Q: Which surface of the target, a Streptomyces transcriptional regulator, does this nanobody cover?

Target sequence: MTEHQAVLVEAFLQPTRLKIVALLSGCASAQFRSVRDRLELSDSLLSKHVAGLRKEGLVAVHKSFVGGLPHTWLSLTCTGRTAFAGHVAALQKMAADVVWPEDKPATDSAP

Starting nanobody: QVQLQESGGGLVQAGGSLRLSCATSTHIGSFYIMAWFRQAPGKEREFVAVLHIRVNVTDYANSVKNRFTISRDNAKNTVYLQMNSLKPEDTAVYYCAASDRGDGPREVEAYDNWGQGTQVTVSS

Folding the sequences together gives this model.
């Protein structure tokens, strides 16, 4: 169904957006204020990043009522989960592919 | 005004292949998603495949998964639909669509820009 490659995702190079997506990857959904509080963001700043992530098709926003009060819920879309998995895989590949010959100092290395 | 132009349709025998092209009048990177839909006679327009341009993710209708591949050529501002193992049920007018938003990619309503369509006919 949804397919990804191990490719960095430009939207996730913005650190706050990466943190939002990483949090949402660990759950089916989360309340807006829970994400806001966990990341120590203002309402306006979180709202701005969520709007950008929604426009990219990576995050979904839905509203519900809990105890008669409205709540805003955030979740990753299927596209968002696939894109995040690809981003993580790309980072892991970059780290794994870095193999340098060991440069030995003239003596064993005292720091 | 964005212009989308499909090409590559035609008549093909079951089991055969076709590649559809959708050329755009603007840089493909200005869109968040580009998709293929199809409409068989007497049926509603239905989702076939989508490419999320900015995040390089594809998605497919279950009926075409593993037979169709959506791809792109940025230099030519063109999106392709490679259709393999074609069945008579794939007979339809195929439409290219594009949106400057990425949400709701399987829904016809998500797309503001449509091509004129290209006929694909798969004979038994």
């Amino acid at each position: 169904m949804t397919e990804h490659q191990a490719v960095l995702v430009e939207a996730f190079l913005q650190p706050t957006r990466l943190k939002i997506v990483a949090l949402l990857s660990g759950c089916a959904s989360a309340q807006f204020r829970s994400v806001r509080d966990r990341l120590e963001l203002s309402d306006s700043l979180l709202s701005k990043h969520v709007a950008g992530l929604r426009k990219e098709g990576l995050v979904a926003v839905h509203k519900s009522f809990v105890g008669g009060l409205p709540h805003t819920w955030l979740s990753l879309t299927c596209t968002g989960r696939t894109a995040f998995a690809g981003h993580v895989a790309a980072l892991q590949k970059m780290a794994a592919d870095v193999v340098w010959p060991e440069d030995k100092p003239a003596t064993d290395s005292a720091p | 005004q964005v212009q989308l132009q499909e090409s590559g349709g035609g008549l093909v025998q079951a089991g055969g292949s076709l590649r559809l092209s959708c050329a755009t009048s603007t840089h493909i990177g200005s869109f968040y998603i580009m998709a293929w839909f199809r409409q068989a006679p007497g049926k509603e327009r239905e989702f076939v495949a989508v490419l999320h341009i900015r995040v390089n993710v594809t998605d497919y209708a279950n009926s075409v998964k593993n037979r169709f591949t959506i791809s792109r050529d940025n230099a030519k501002n063109t999106v392709y639909l490679q259709m393999n193992s074609l069945k008579p049920e794939d007979t339809a007018v195929y439409y290219c669509a594009a949106s400057d938003r990425g949400d709701g990619p399987r829904e016809v309503e998500a797309y503001d820009n449509w091509g004129q369509g290209t006929q694909v006919t798969v004979s038994s």

A: It covers the target's N-terminal stretch, a helix end and adjoining loop around Lys55 and Glu56, and a helical face bearing Thr79, Thr82 and Ala83. All structures and binding effects here come from calculation, not experiment. Numbering runs sequentially along each chain, with no antibody scheme.

Q: Each replacement is made in the binder, on the best design so far, the incumbent. What does Val55Ile do in CDR2, where valine sits against the target's Val9 and Leu58?

A: The predicted effect is strongly negative, and no reliable binding pose emerges. Isoleucine is just as hydrophobic and only one carbon larger, so the fit here is probably tight.

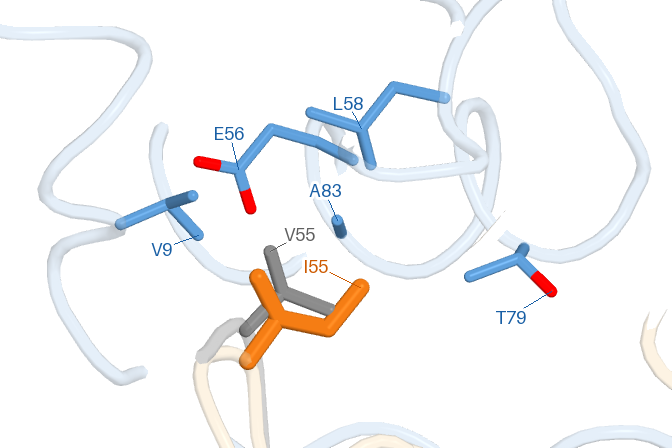
Val55Ile near target Val9 and Leu58, with the old side chain gray, the new one orange and target residues blue. The close-ups each come from a single predicted structure, whose polar contacts are dashed; the description keeps to bonds found in a majority of the models.

Q: Asp59, also in CDR2, grazes the target's Met1 and Thr2. How does Asp59Leu fare?

A: It ranks about level with the incumbent, which stays. Leucine only brushes target Thr2, Cys78 and Thr79, and the binder's Arg54 stops resting against target Glu56. Such light contact may explain why swapping a charge for a hydrocarbon matters little.

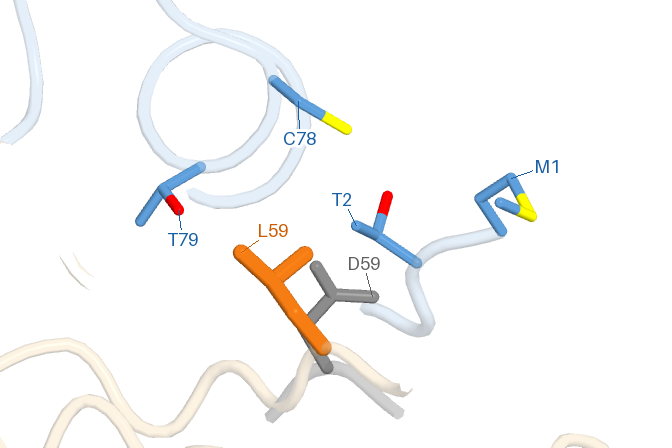
Asp59Leu with target Met1, Thr2, Cys78 and Thr79.

Q: In CDR3, Arg101 lies near the target's likewise positive Arg54, and Gly102 forms a backbone-to-backbone hydrogen bond with target Lys55. What about Arg101Gly with Gly102Arg?

A: The calculation heavily disfavors the pair and cannot place the binder with confidence. Glycine permits close approach and unusual backbone angles, so losing it at 102 may outweigh any relief from repulsion, though the two effects cannot be separated.

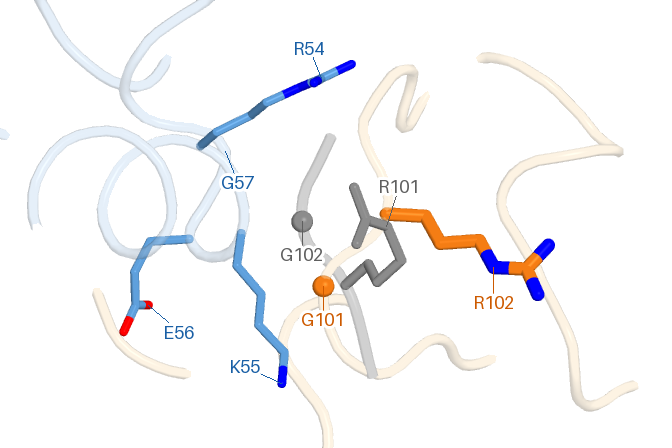
Arg101Gly and Gly102Arg laid onto the earlier design's pose, with target Arg54, Lys55, Glu56 and Gly57.

Q: The next candidate combines Val57Tyr and Asp100Gln. Val57 nestles against target Thr79, Thr82 and Ala83, while Asp100 just reaches target Lys55.

A: It ranks far lower, with no dependable pose. A tyrosine ring may be too large for that helical face, but removing a negative charge near the lysine could also contribute.

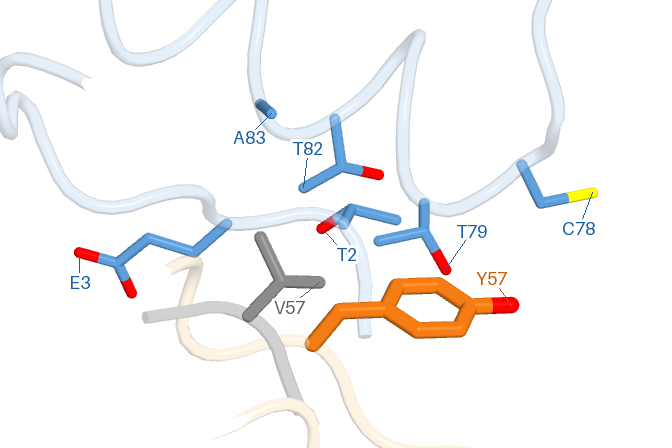
Val57Tyr with target Thr79, Thr82, Ala83 and nearby residues.

Q: The binder's own Arg54, in CDR2, lies against target Glu56. What follows from Arg54Tyr?

A: This candidate is far inferior by the score, and its placement is uncertain. A flexible, positive side chain suits a glutamate neighbor, and a rigid, neutral ring presumably cannot do the same job.

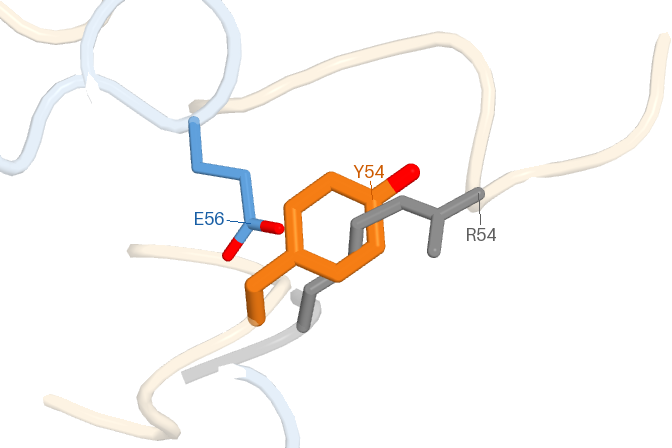
The binder's Arg54Tyr beside target Glu56.

Q: Tyr32 in CDR1 leans on target Lys55 and Glu56, and Gly102 bonds to the backbone of that lysine. How about Tyr32Lys with Gly102Pro?

A: The predicted effect is large and negative, leaving no trustworthy pose. Proline restricts the backbone and lacks an amide hydrogen, which could disrupt the bond, while the new lysine may be repelled by target Lys55. Either could be responsible.

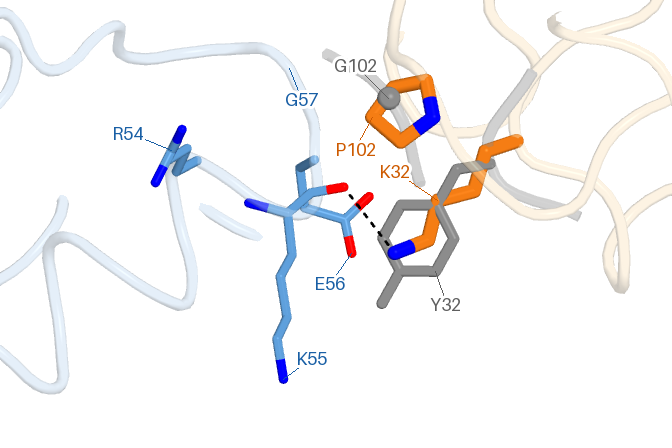
Tyr32Lys and Gly102Pro with target Arg54, Lys55, Glu56 and Gly57.

Q: And Tyr32Gln with Arg101Asn, changing the ring on target Lys55 and Glu56 and the positive charge near target Arg54?

A: That ranks lower, and the binder again lacks a convincing position. Removing a like charge might be expected to help, but the contacts do not explain this result or single out either replacement.

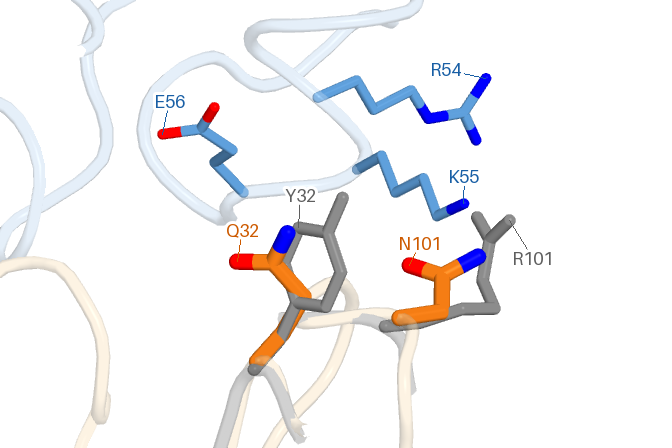
Tyr32Gln and Arg101Asn with target Arg54, Lys55 and Glu56.

Q: His52 in CDR2 touches target Thr79 and hydrogen-bonds to it. What if His52Ser accompanies Tyr32Asp, at the position facing target Lys55 and Glu56?

A: The pair is strongly disfavored by the calculation, which settles on no clear pose. Serine may be too short to reach the threonine, and aspartate could be repelled by target Glu56.

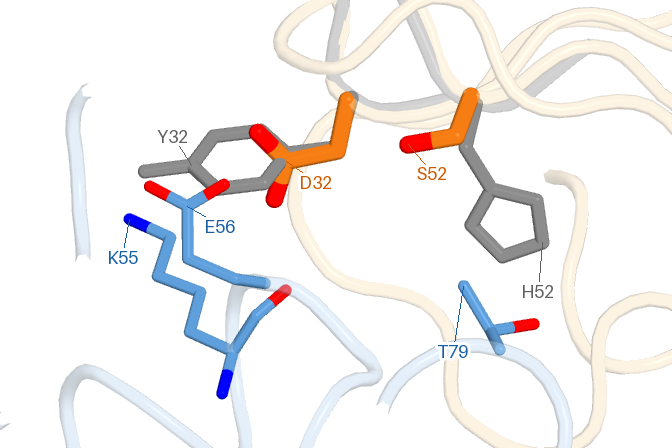
His52Ser and Tyr32Asp laid onto the earlier design's pose, with target Lys55, Glu56 and Thr79.

Q: What about Asp59Asn, at the light contact with target Met1 and Thr2, together with Gly102His, at the backbone bond to target Lys55?

A: The candidate ranks much lower and has no credible pose. Since position 59 tolerates leucine, crowding by histidine at 102 is the likelier cause, although that remains an inference.

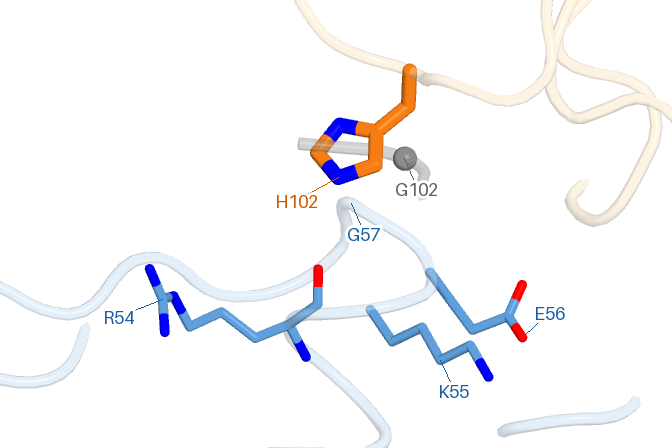
Gly102His with target Arg54, Lys55, Glu56 and Gly57.

Q: Suppose Tyr32Lys is paired with His52Arg, altering the contacts with target Lys55 and Glu56 and with target Thr79.

A: By the score it is greatly inferior, and the model cannot say where it sits. Arginine may be too long to reproduce histidine's hydrogen bond, but the lysine's share of the loss is unknown.

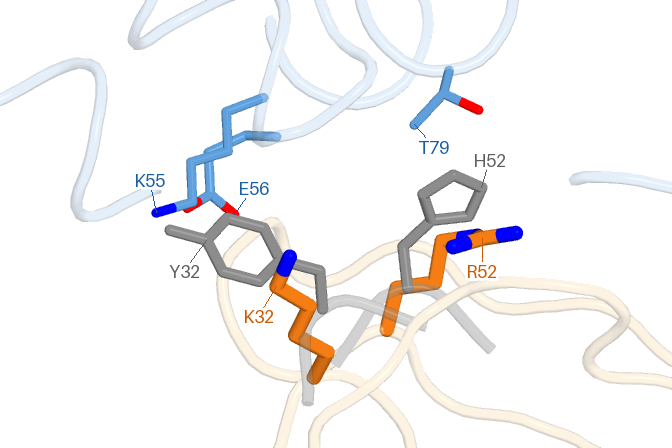
His52Arg and Tyr32Lys with target Lys55, Glu56 and Thr79.

Q: Thr58 in CDR2 skims the target's Met1, Thr2 and Glu3. How does Thr58Trp do alongside Tyr32Ala, which removes the ring from target Lys55 and Glu56?

A: The predicted effect is positive, and this becomes the incumbent. Trp58 lies along target Glu3, His4 and Gln5 and hydrogen-bonds to Glu3, both backbone to backbone and otherwise. The binder's Asn56 gains contact with target Val7, and its Val57 with target Thr2, while Ala32 hardly touches its old partners.

The broad indole plausibly gives the target's N-terminal stretch a surface to settle on, though neither replacement is tested alone. Tyr32 is evidently dispensable in this setting, so its loss need not explain the earlier results.

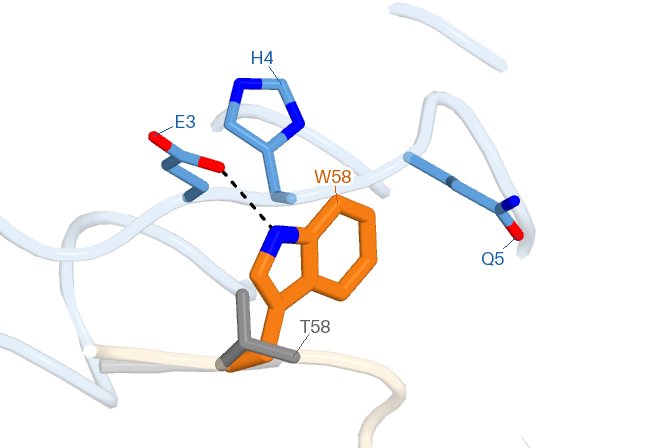
Thr58Trp with target Glu3, His4 and Gln5.

Q: In this incumbent, the binder's Arg54 forms a salt bridge with target Glu56, and Gly102 keeps its backbone bond to target Lys55. What do Arg54Ser and Gly102Glu do?

A: Together they rank far lower, with no reliable pose. Serine cannot make that salt bridge, and glutamate adds bulk and negative charge close to target Glu56. Both are plausible liabilities.

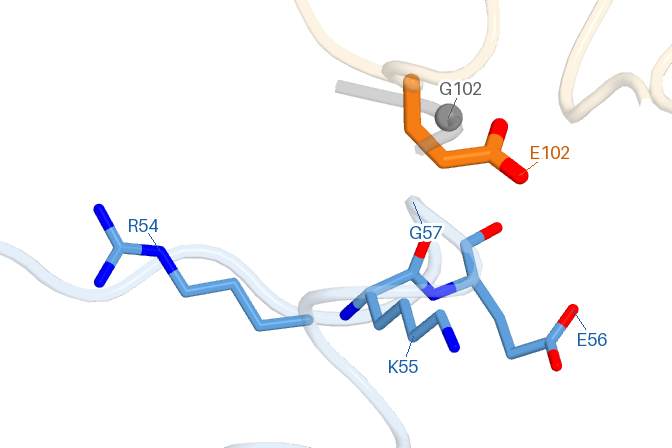
Gly102Glu with target Arg54, Lys55, Glu56 and Gly57.

Q: Asn56 in CDR2 hydrogen-bonds to target Gln5 and rests on target Val7. What is the effect of Asn56His?

A: It is favored by the calculation and is carried forward. His56 keeps the Val7 contact, and its hydrogen bond to Gln5 runs between the two backbones. The ring may cover the valine better while staying polar, though the contacts differ only modestly.

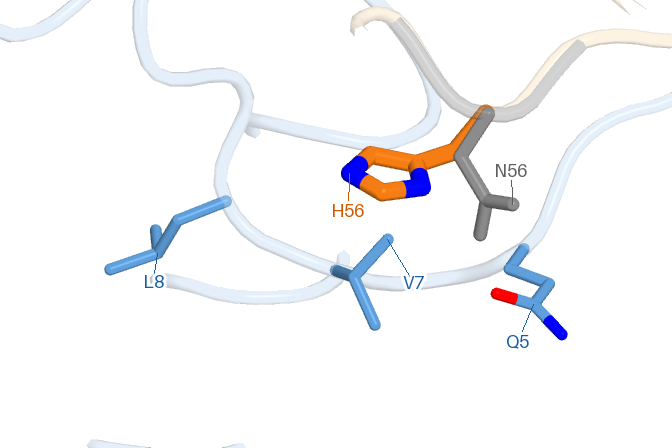
Asn56His with target Gln5, Val7 and Leu8.

Q: The binder's Arg54 pairs with target Glu56, and its Val55 now touches target Val9, Leu58 and Ala83. How does Arg54Trp with Val55Trp compare?

A: The predicted effect is sharply negative, and no firm pose remains. Tryptophan probably overfills a site that already disfavors isoleucine, and position 54 loses the charge needed for its salt bridge.

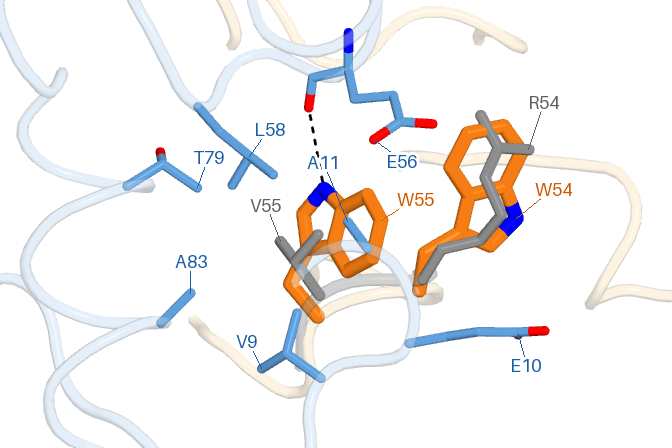
The binder's Arg54Trp and Val55Trp with target Val9, Glu56, Leu58 and neighboring residues.

Q: Ile28 in CDR1 has no lasting target contact. Asp103 in CDR3, salt-bridged to target Arg54 at the start, now only grazes it and target Lys55 and Gly57. What about Ile28Thr with Asp103Glu?

A: This candidate is superior by the score and takes over as incumbent. Glu103 lies against target Arg54 and restores the salt bridge, while Thr28 has no steady contact either. Glutamate's extra reach is the likely reason, although an indirect contribution from Thr28 cannot be excluded.

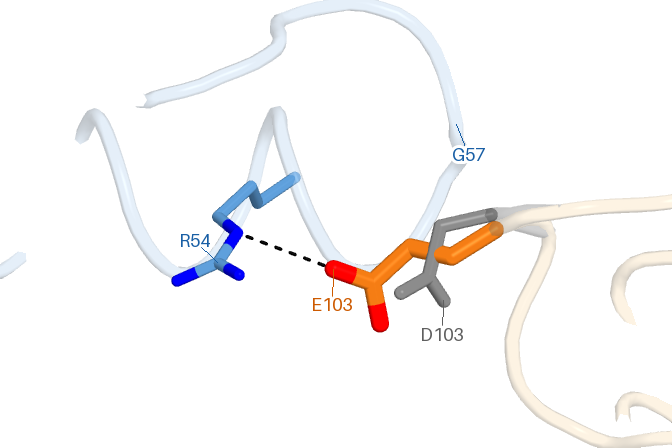
Asp103Glu with target Arg54 and Gly57.

Q: Neither Gly29 in CDR1 nor Glu109 in CDR3 touches the target consistently. What happens with Gly29Arg and Glu109Asp?

A: The predicted effect is roughly neutral, so the incumbent stays. Arg29 forms a salt bridge with target Glu10, and Asp109 finds no stable partner. The bridge may only repay the cost of shedding water and immobilizing a long side chain.

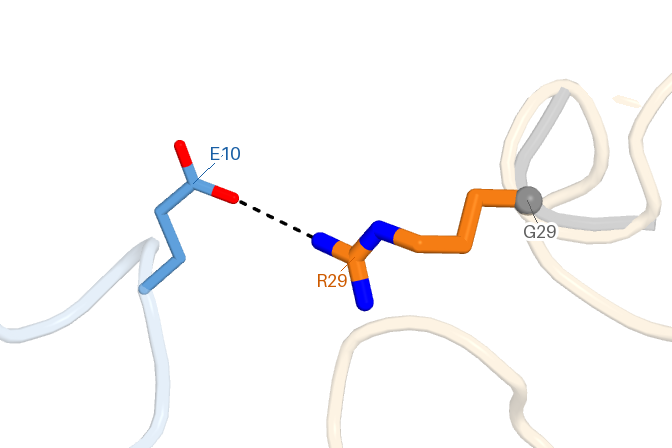
Gly29Arg with target Glu10.

Q: Which design is best overall?

A: The one carrying Ile28Thr, Tyr32Ala, Asn56His, Thr58Trp and Asp103Glu. It ranks far higher than the start, and its interface is predicted with confidence.

Final nanobody: QVQLQESGGGLVQAGGSLRLSCATSTHTGSFAIMAWFRQAPGKEREFVAVLHIRVHVWDYANSVKNRFTISRDNAKNTVYLQMNSLKPEDTAVYYCAASDRGEGPREVEAYDNWGQGTQVTVSS

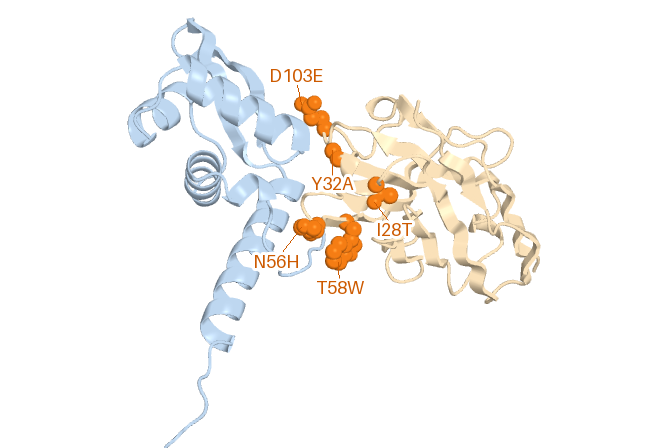
The whole final complex, with the target pale blue, the binder pale orange and side chains that differ from the start as orange spheres.

Q: What does this target want from a binder?

A: The predictions favor an interface carried mainly by CDR2. Histidine at 52 hydrogen-bonds to target Thr79, and a positive arginine at 54 pairs with target Glu56. Compact valines suit position 55, against target Val9 and Leu58, and position 57, against target Thr2, Thr79, Thr82 and Ala83. Along the target's N-terminal stretch, rings are favored: histidine at 56 on target Val7, and tryptophan at 58 on target Glu3, His4 and Gln5.

In CDR3, the predictions favor glycine at 102, bonded to the backbone of target Lys55, and an acid at 103 long enough to reach target Arg54. Arg101 ends up lying against target Lys55. Position 32 can be small, and position 59 tolerates leucine.

The clearest things to avoid are enlarging Val55 and trading the binder's Arg54 for a neutral ring. Candidates that replace His52, Val57, Arg101 or Gly102 are also disfavored, though each carries a second replacement. An added salt bridge at the edge of the interface does not guarantee stronger predicted binding.